The target was rat von Ebner gland protein 2, a member of the lipocalin family. Its site combined hydrophobic side chains on β-strands with loops rich in aromatic and charged residues.

Target sequence: QAFPTTEENQDVSGTWYLKAAAWDKEIPDKKFGSVSVTPMKIKTLEGGNLQVKFTVLISGRCQEMSTVLEKTDEPGKYTAYSGKQVVYSIPSAVEDHYIFYYEGKIHRHHFQIAKLVGRNPEINQEALEDFQNAVRAGGLNPDNIFIPKQSETCPLGSN

The starting design was a helical minibinder of 92 residues: MEREKVEKFKEYLEKVLEMSDEEAQKVKEKFAEAIMSDVVDSDELDLAIEFGYRFIDDTGYPLDLAKKSLENFRKVIQVLYDLVKLYLEENK

In silico complex, binder last:
Amino acid sequence: QAFPTTEENQDVSGTWYLKAAAWDKEIPDKKFGSVSVTPMKIKTLEGGNLQVKFTVLISGRCQEMSTVLEKTDEPGKYTAYSGKQVVYSIPSAVEDHYIFYYEGKIHRHHFQIAKLVGRNPEINQEALEDFQNAVRAGGLNPDNIFIPKQSETCPLGSN
Amino acid sequence: MEREKVEKFKEYLEKVLEMSDEEAQKVKEKFAEAIMSDVVDSDELDLAIEFGYRFIDDTGYPLDLAKKSLENFRKVIQVLYDLVKLYLEENK
């Protein structure tokens, strides 16, 4: 044996705020003013699979959803759609940030999506610049990065 | 997107939302098969992907969710319906 390895454990559990997204298509205009992004919650399941929970808020209606990303033998690599989609969890150069990179195919549509997530709701400019560099290096368009408005709750008024 | 196709898609989603569990399960299975296949060609699938690709995927994996259970399928259909209604209202 001649090669050192990096043995850092990735722990992506907890709450992540979406800070920016880029993909291989043009980002649509803000014609959907009533759609908000809520933080994503990740739980590492026994065996290493990830449960991802999120809420879609559209025109006052909240829809809570949950999915499971299946662990592979490669650290930080997960699959969905029986292997037709892959997800990579990539540590950002900036602490408390990750890049989730999605690649896959739905029907005839191949897609690539990168998302910068952070532990805090505020934008970290250094993390955004790191993300832009990663987007460029990955062949996505760094000029078409979407930065969403944050929402932590649904407007239904929980007591 | 052609408005009349989107309006027909809205009507389709309304019908799916009103289906019994047994009927909705059959639609979910056809939807899942079509998502996994390169050969299915329908306006409903194309529009579901267009709305899902651009808007639902910004918040997660809703089209993958639709495959996992009838409960998830109904949630995805509701999200698509809400998006379609918003689109039609904002693009009069």

At the start, the end of binder helix 2 hydrogen-bonded to target H107, helix 3 reached target K25 and F111, and helix 4 lay along target F32, I58 and R61. All structures and outcomes here were computed, not measured. Each mutant was made from, and compared with, the best design so far, called the template. Substitutions always refer to the binder.

## Mutant 1: R54K+Y61V

Binder R54, in helix 3, had no stable partner, and loop residue Y61 only grazed target T67 and Q85. The mutant scored about level with the template and was set aside. K54 brushed target P28, while V61 made no lasting contact. In this pose, neither position seemed to contribute much.

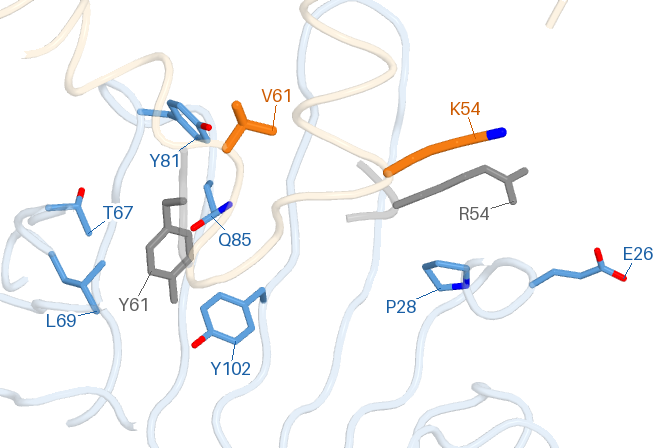
Y61V and R54K near target P28, T67 and Q85, with old side chains gray, new ones orange and target residues blue. Each close-up shows one of several predicted models, with close polar atoms joined by dashes; a bond that most other predictions lack is treated as absent in the text.

## Mutant 2: V39E+Y53F+N72E

Y53 in helix 3 rested against target K25 and F111, loop residue V39 skimmed target H107, and N72 in helix 4 had no regular partner. The modelled interface improved, and this became the template. F53 met target I106 and F111, E39 grazed target R108, and E72 stayed free. Losing the hydroxyl may have suited the ring's hydrophobic neighbours, though no substitution was tested alone.

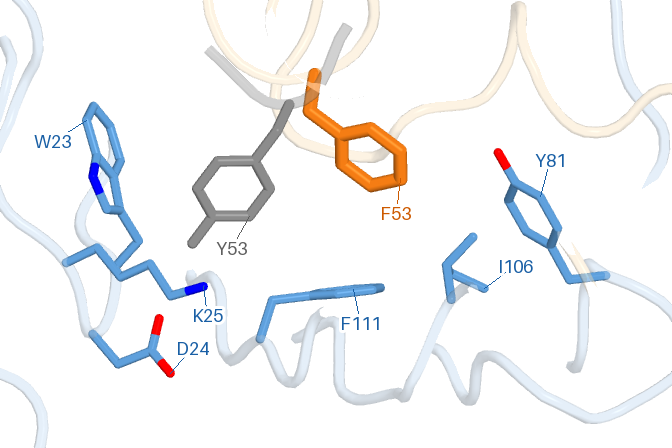
Y53F among target K25, I106 and F111.

## Mutant 3: K68T+L86V

Loop residue K68 hydrogen-bonded to the backbone of target S66, and L86 in helix 4 leaned on target F32. The mutant was predicted to bind far better, and both substitutions were carried forward. T68 had no steady partner, and V86 only brushed target S34, I58 and S59. However, the pose shifted, bringing binder F53 against target H109 and binder R54 against target I27. This repositioning may account for a gain that the local contacts did not explain.

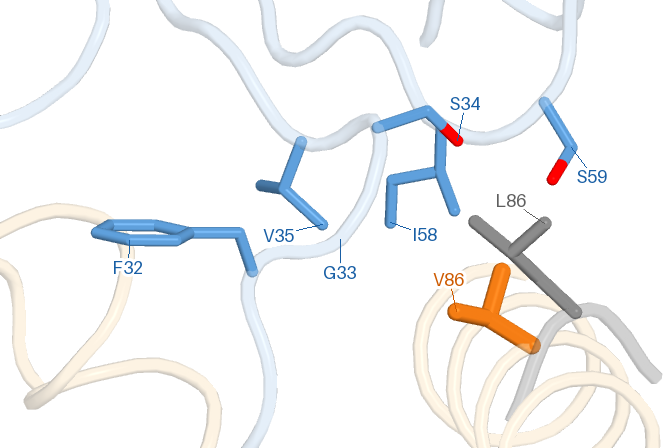
L86V beside target F32, S34, I58 and S59.

## Mutant 4: P62E+V86L

Loop residue P62 sat against target Y102, F111 and I113, while V86 lightly touched target S34, I58 and S59. Predicted binding was essentially unchanged, so the template stayed. E62 kept target Y102 and I113, and L86 reached target F32 and S34. The substitutions could each have been neutral, or could have cancelled out.

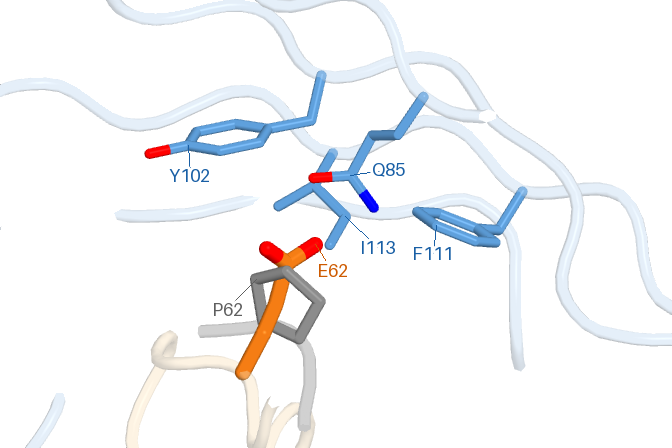
P62E near target Y102, F111 and I113.

## Mutant 5: P62E+K67P

P62 contacted target Y102, F111 and I113, and K67, in the same binder loop, hydrogen-bonded to the backbone of target S66. This pair scored above the template and replaced it. E62 retained target Y102 and I113 and now formed a salt bridge with target K115, while P67 had no stable contact. Proline restricts the backbone, so it may have shaped the loop to favour that charge pair.

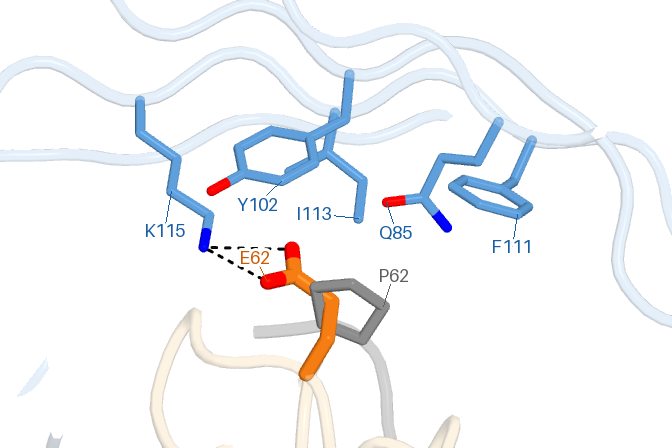
P62E with target Y102, I113 and K115.

## Mutant 6: V79Q+L83W

On helix 4, V79 touched target Q63 and M65, and L83 nestled among target F32, V35 and I58. The modelled interface deteriorated sharply. Q79 met target V56, I58 and M65, W83 kept the leucine's partners, and binder F51 lost target F32. A polar amide among hydrophobic groups, a bulky indole in a leucine's space, or both probably disturbed the fit.

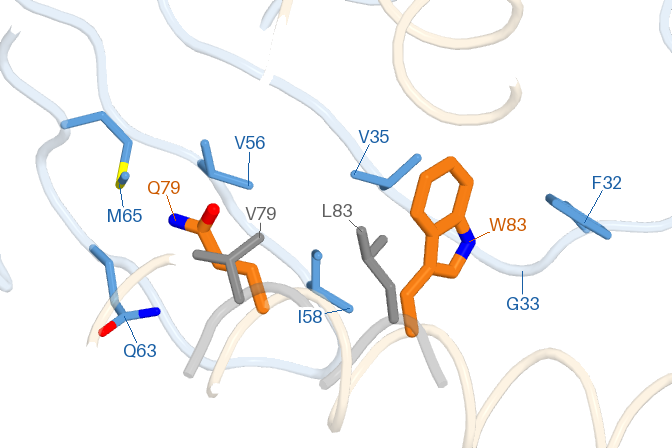
L83W and V79Q facing target F32, V35, V56, I58 and M65.

## Mutant 7: F55L+D57M+D64I

In helix 3, F55 lay against target V35, V37, F54 and V56, while D57 hydrogen-bonded to target W23 and paired with target K31. Loop residue D64 hydrogen-bonded to target T67 and Y81. The mutant scored far below the template. L55 only grazed target V35 and V56. M57 touched target W23 and P28, and I64 kept its neighbours, but the aspartates' polar bonds were gone. Poorer filling and lost bonds may both have mattered.

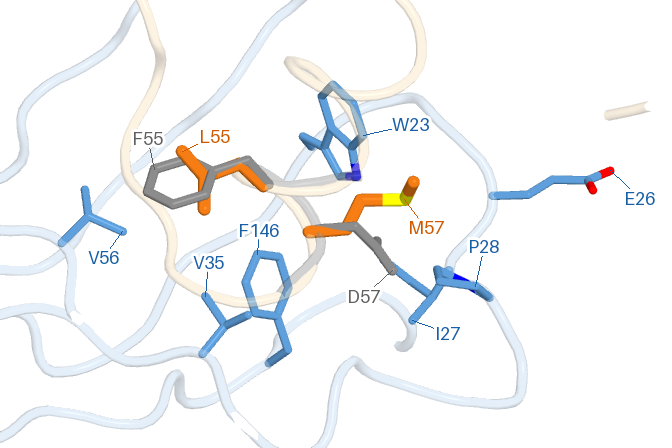
D57M and F55L near target W23, P28, V35 and V56.

## Mutant 8: F55M+V86M

F55 covered the hydrophobic patch of target V35, V37, F54 and V56, and V86 now rested on target F32 and I58. This mutant was predicted to bind worse. M55 retained only target V56, whereas M86 added target G33, S34 and V35. The wider reach at position 86 apparently could not make up for the missing ring.

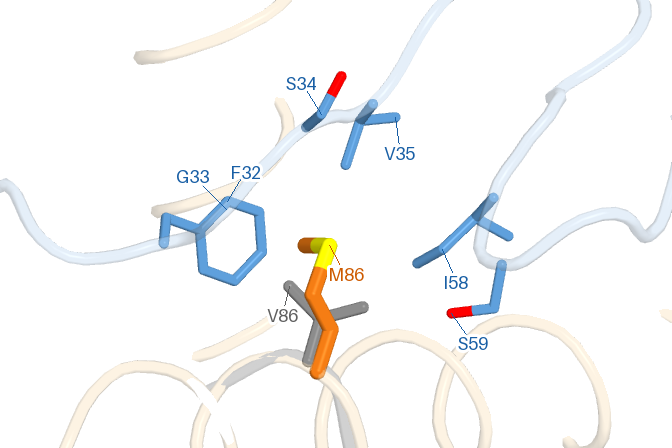
V86M alongside target F32, G33, S34, V35 and I58.

## Mutant 9: D58E+V86L

D58 in helix 3 touched target F32, as did V86, which also met target I58. The modelled interface was about as good as before, and the template was retained. E58 made only glancing contacts, while L86 touched target F32, G33 and I58. Together with mutant 4, this suggested that valine and leucine were similarly acceptable at position 86.

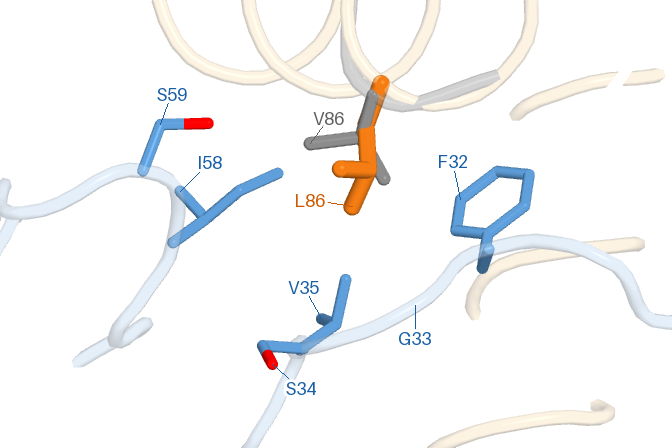
V86L next to target F32, G33 and I58.

## Mutant 10: D57I+D58E+E62P

D57 bonded to target W23 and K31, D58 touched target F32, and E62 paired with target K115. The combination scored below the template. I57 made nonpolar contacts with target W23, I27, P28 and F146, E58 hydrogen-bonded to the backbone of target F32, and P62 gained a backbone hydrogen bond to target Y81. These additions probably did not repay the lost salt bridges to target K31 and K115.

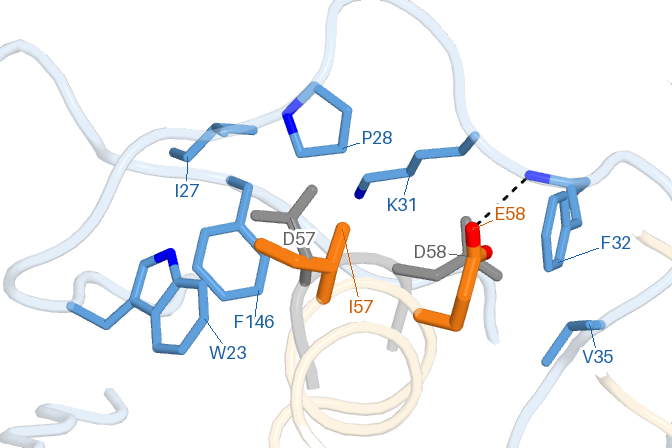
D57I and D58E among target W23, I27, K31 and F32.

## Mutant 11: D58L+E72K

D58 lay against target F32, and E72 by now hydrogen-bonded to the backbone of target S66. The modelled interface deteriorated. L58 still touched target F32, but K72 merely skimmed target S66. Leucine found no new partner, and the hydrogen bond lost with the charge reversal was a plausible cost.

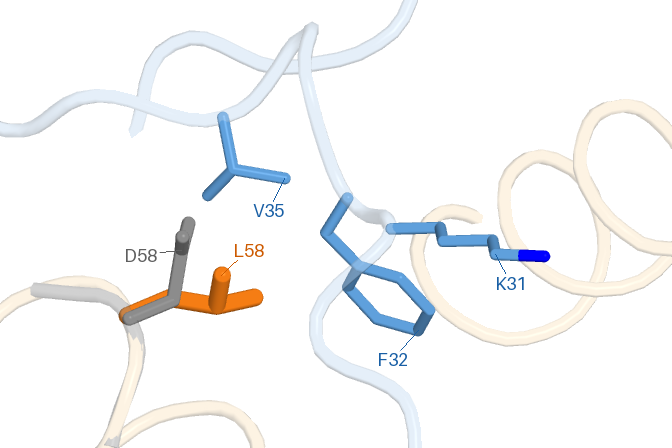
D58L near target K31, F32 and V35.

## Mutant 12: S37H+F55I+I56M

The backbone of loop residue S37 bonded to target H107. In helix 3, F55 covered its hydrophobic patch and I56 touched target W23 and I113. The mutant was predicted to bind worse. H37 preserved the backbone bond and M56 added target K115, but I55 no longer reached target V37 or F54. The smaller side chain at position 55 was again the likeliest cause.

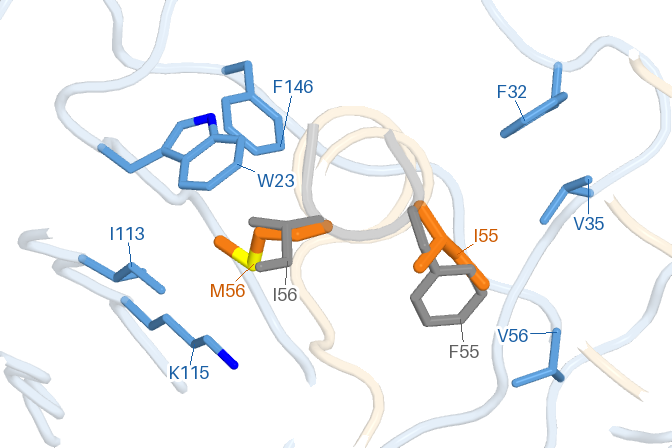
F55I and I56M with target W23, V35, V56, I113 and K115.

## Mutant 13: I35L+E62P

I35 in helix 2 contacted target Y81 and I106 and shared a backbone hydrogen bond with target H107, while E62 paired with target K115. The result scored below the template. L35 held target H107 but left the other partners, and P62 lay against target Q85, Y102, F111 and I113 without a salt bridge. Binder D38 also lost its bridge to target K105. Altered packing and missing charge pairs could both have contributed.

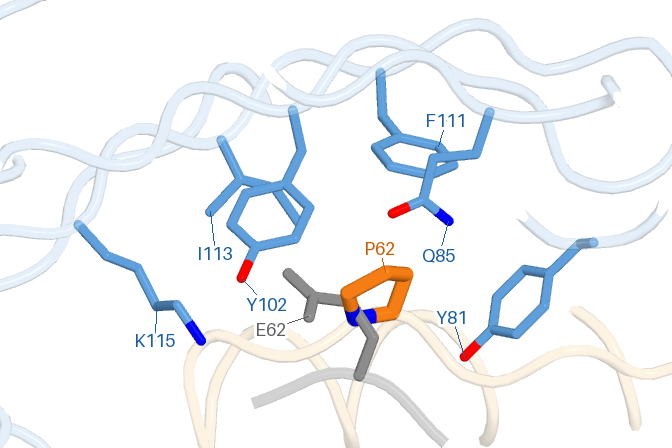
E62P beside target Y102, F111, I113 and K115.

## Mutant 14: F55I+G60Q

F55 rested on target V35, V37, F54 and V56, and the backbone of loop residue G60 hydrogen-bonded to target K115. With these substitutions, the modelled interface deteriorated. Q60 still bonded to target K115, but I55 lay against target W23 and F146, away from the original patch. Losing the ring, or glycine's backbone freedom, may have changed how helix 3 sat.

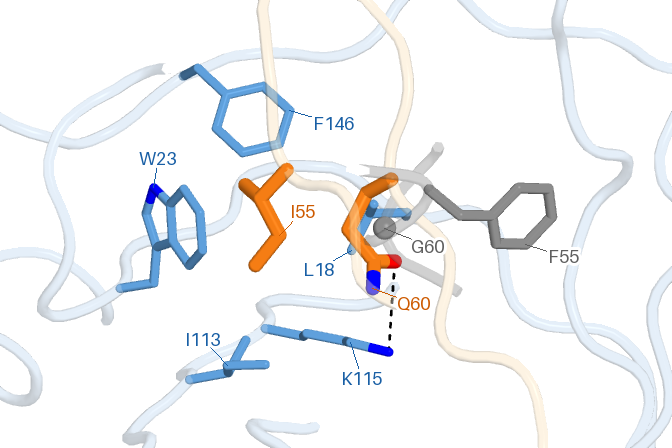
F55I and G60Q near target W23, K115 and F146, with the old binder laid onto the new pose.

## Mutant 15: D38Y+Y61S+L65I

In the binder's loops, D38 paired with target K105, and the L65 backbone bonded to target Y81. Y61 now lay among target L18, V37, M40 and F54, hydrogen-bonding to target Q150 and the backbones of target T38 and M40. The mutant was predicted to bind worse. Y38 engaged target K105, H107 and R108, I65 grazed target Y81, and S61 kept only target V37 and F54. Removing the tyrosine probably mattered more than in mutant 1, where it had hardly been engaged.

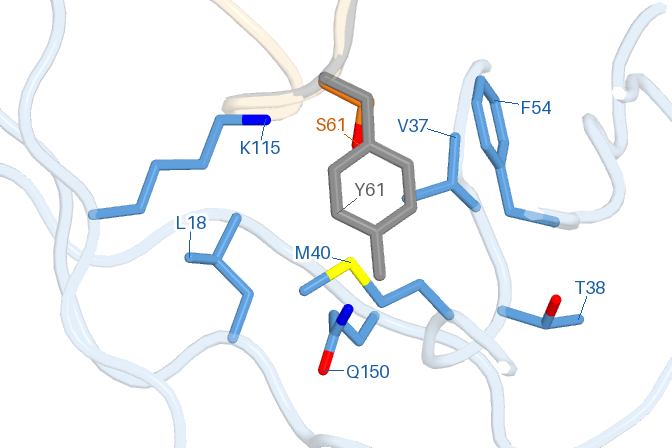
Y61S among target L18, V37, M40, F54 and Q150.

## Mutant 16: D41K+L45G+Y61F

Loop residue D41 formed a salt bridge with target R108, L45 in helix 3 touched target H107, and Y61 made both ring contacts and hydrogen bonds around target M40. This mutant scored below the template. F61 kept the ring contacts without the bonds, K41 placed a positive charge against target R108, and G45 scarcely reached target H107. Any of these could have hurt, and glycine also tends to destabilise helices.

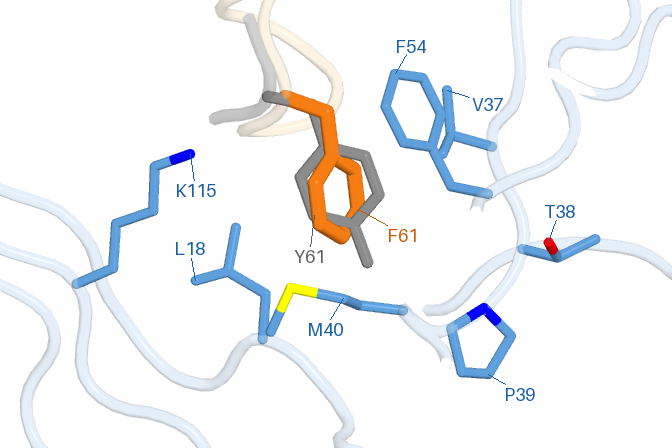
Y61F with target L18, V37, T38, M40 and F54.

## Mutant 17: F51Y+F53S+L63Y

In helix 3, F51 touched target F32, and F53 lay against target W23, I106 and H109. Loop residue L63 brushed target M65 and Y81. The mutant was predicted to bind far worse. Neither Y51 nor S53 held a steady contact, although Y63 engaged target F54, V56, M65 and Y81. Lost aromatic packing along helix 3 probably outweighed the loop's new contacts.

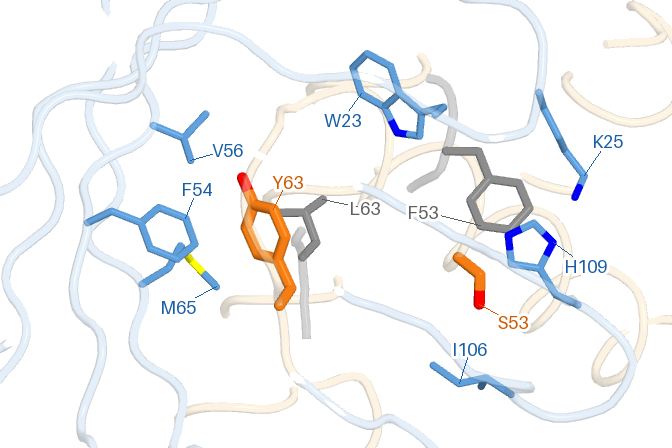
L63Y and F53S near target W23, F54, V56, M65, I106 and H109.

## What the predictions favoured

The best design was mutant 5, which carried V39E+Y53F+P62E+K67P+K68T+N72E+L86V and was predicted to bind far better than the start.

Final sequence: MEREKVEKFKEYLEKVLEMSDEEAQKVKEKFAEAIMSDEVDSDELDLAIEFGFRFIDDTGYELDLAPTSLEEFRKVIQVLYDLVKVYLEENK

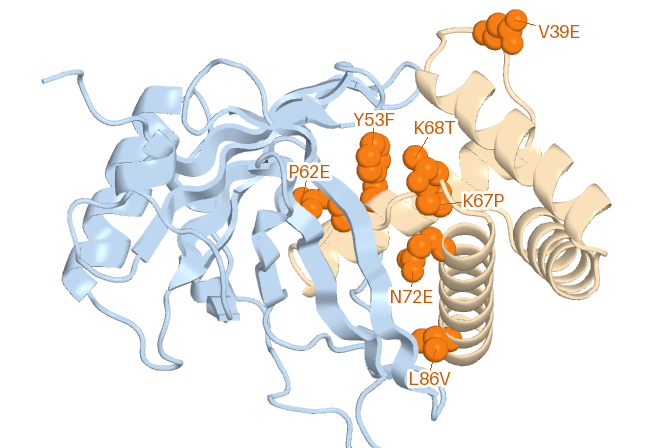
The final complex, with the target pale blue, the binder pale orange and side chains that differ from the start as orange spheres.

Because substitutions came in groups, the preferences of individual positions remained inferences. The predictions favoured an aromatic helix 3, with binder F51 on target F32, binder F53 against target W23, I106 and H109, and binder F55 over target V35, V37, F54 and V56. In the following loop, binder Y61 supplied both a ring and a hydrogen-bonding hydroxyl. Helix 4 was best served by modest aliphatic side chains: valine at 79, leucine at 83, and either at 86.

Around this core, the predictions favoured acidic binder residues facing basic target residues: D38 with K105, D41 with R108, D57 with K31 and E62 with K115. The binder backbone at the end of helix 2 held target H107.

The changes to avoid, as modelled, were shrinking the engaged rings, putting polar or bulky groups on the contact face of helix 4, and exchanging bonded carboxylates for hydrophobic or positive side chains. Extra contacts elsewhere did not rescue the mutants that made those trades.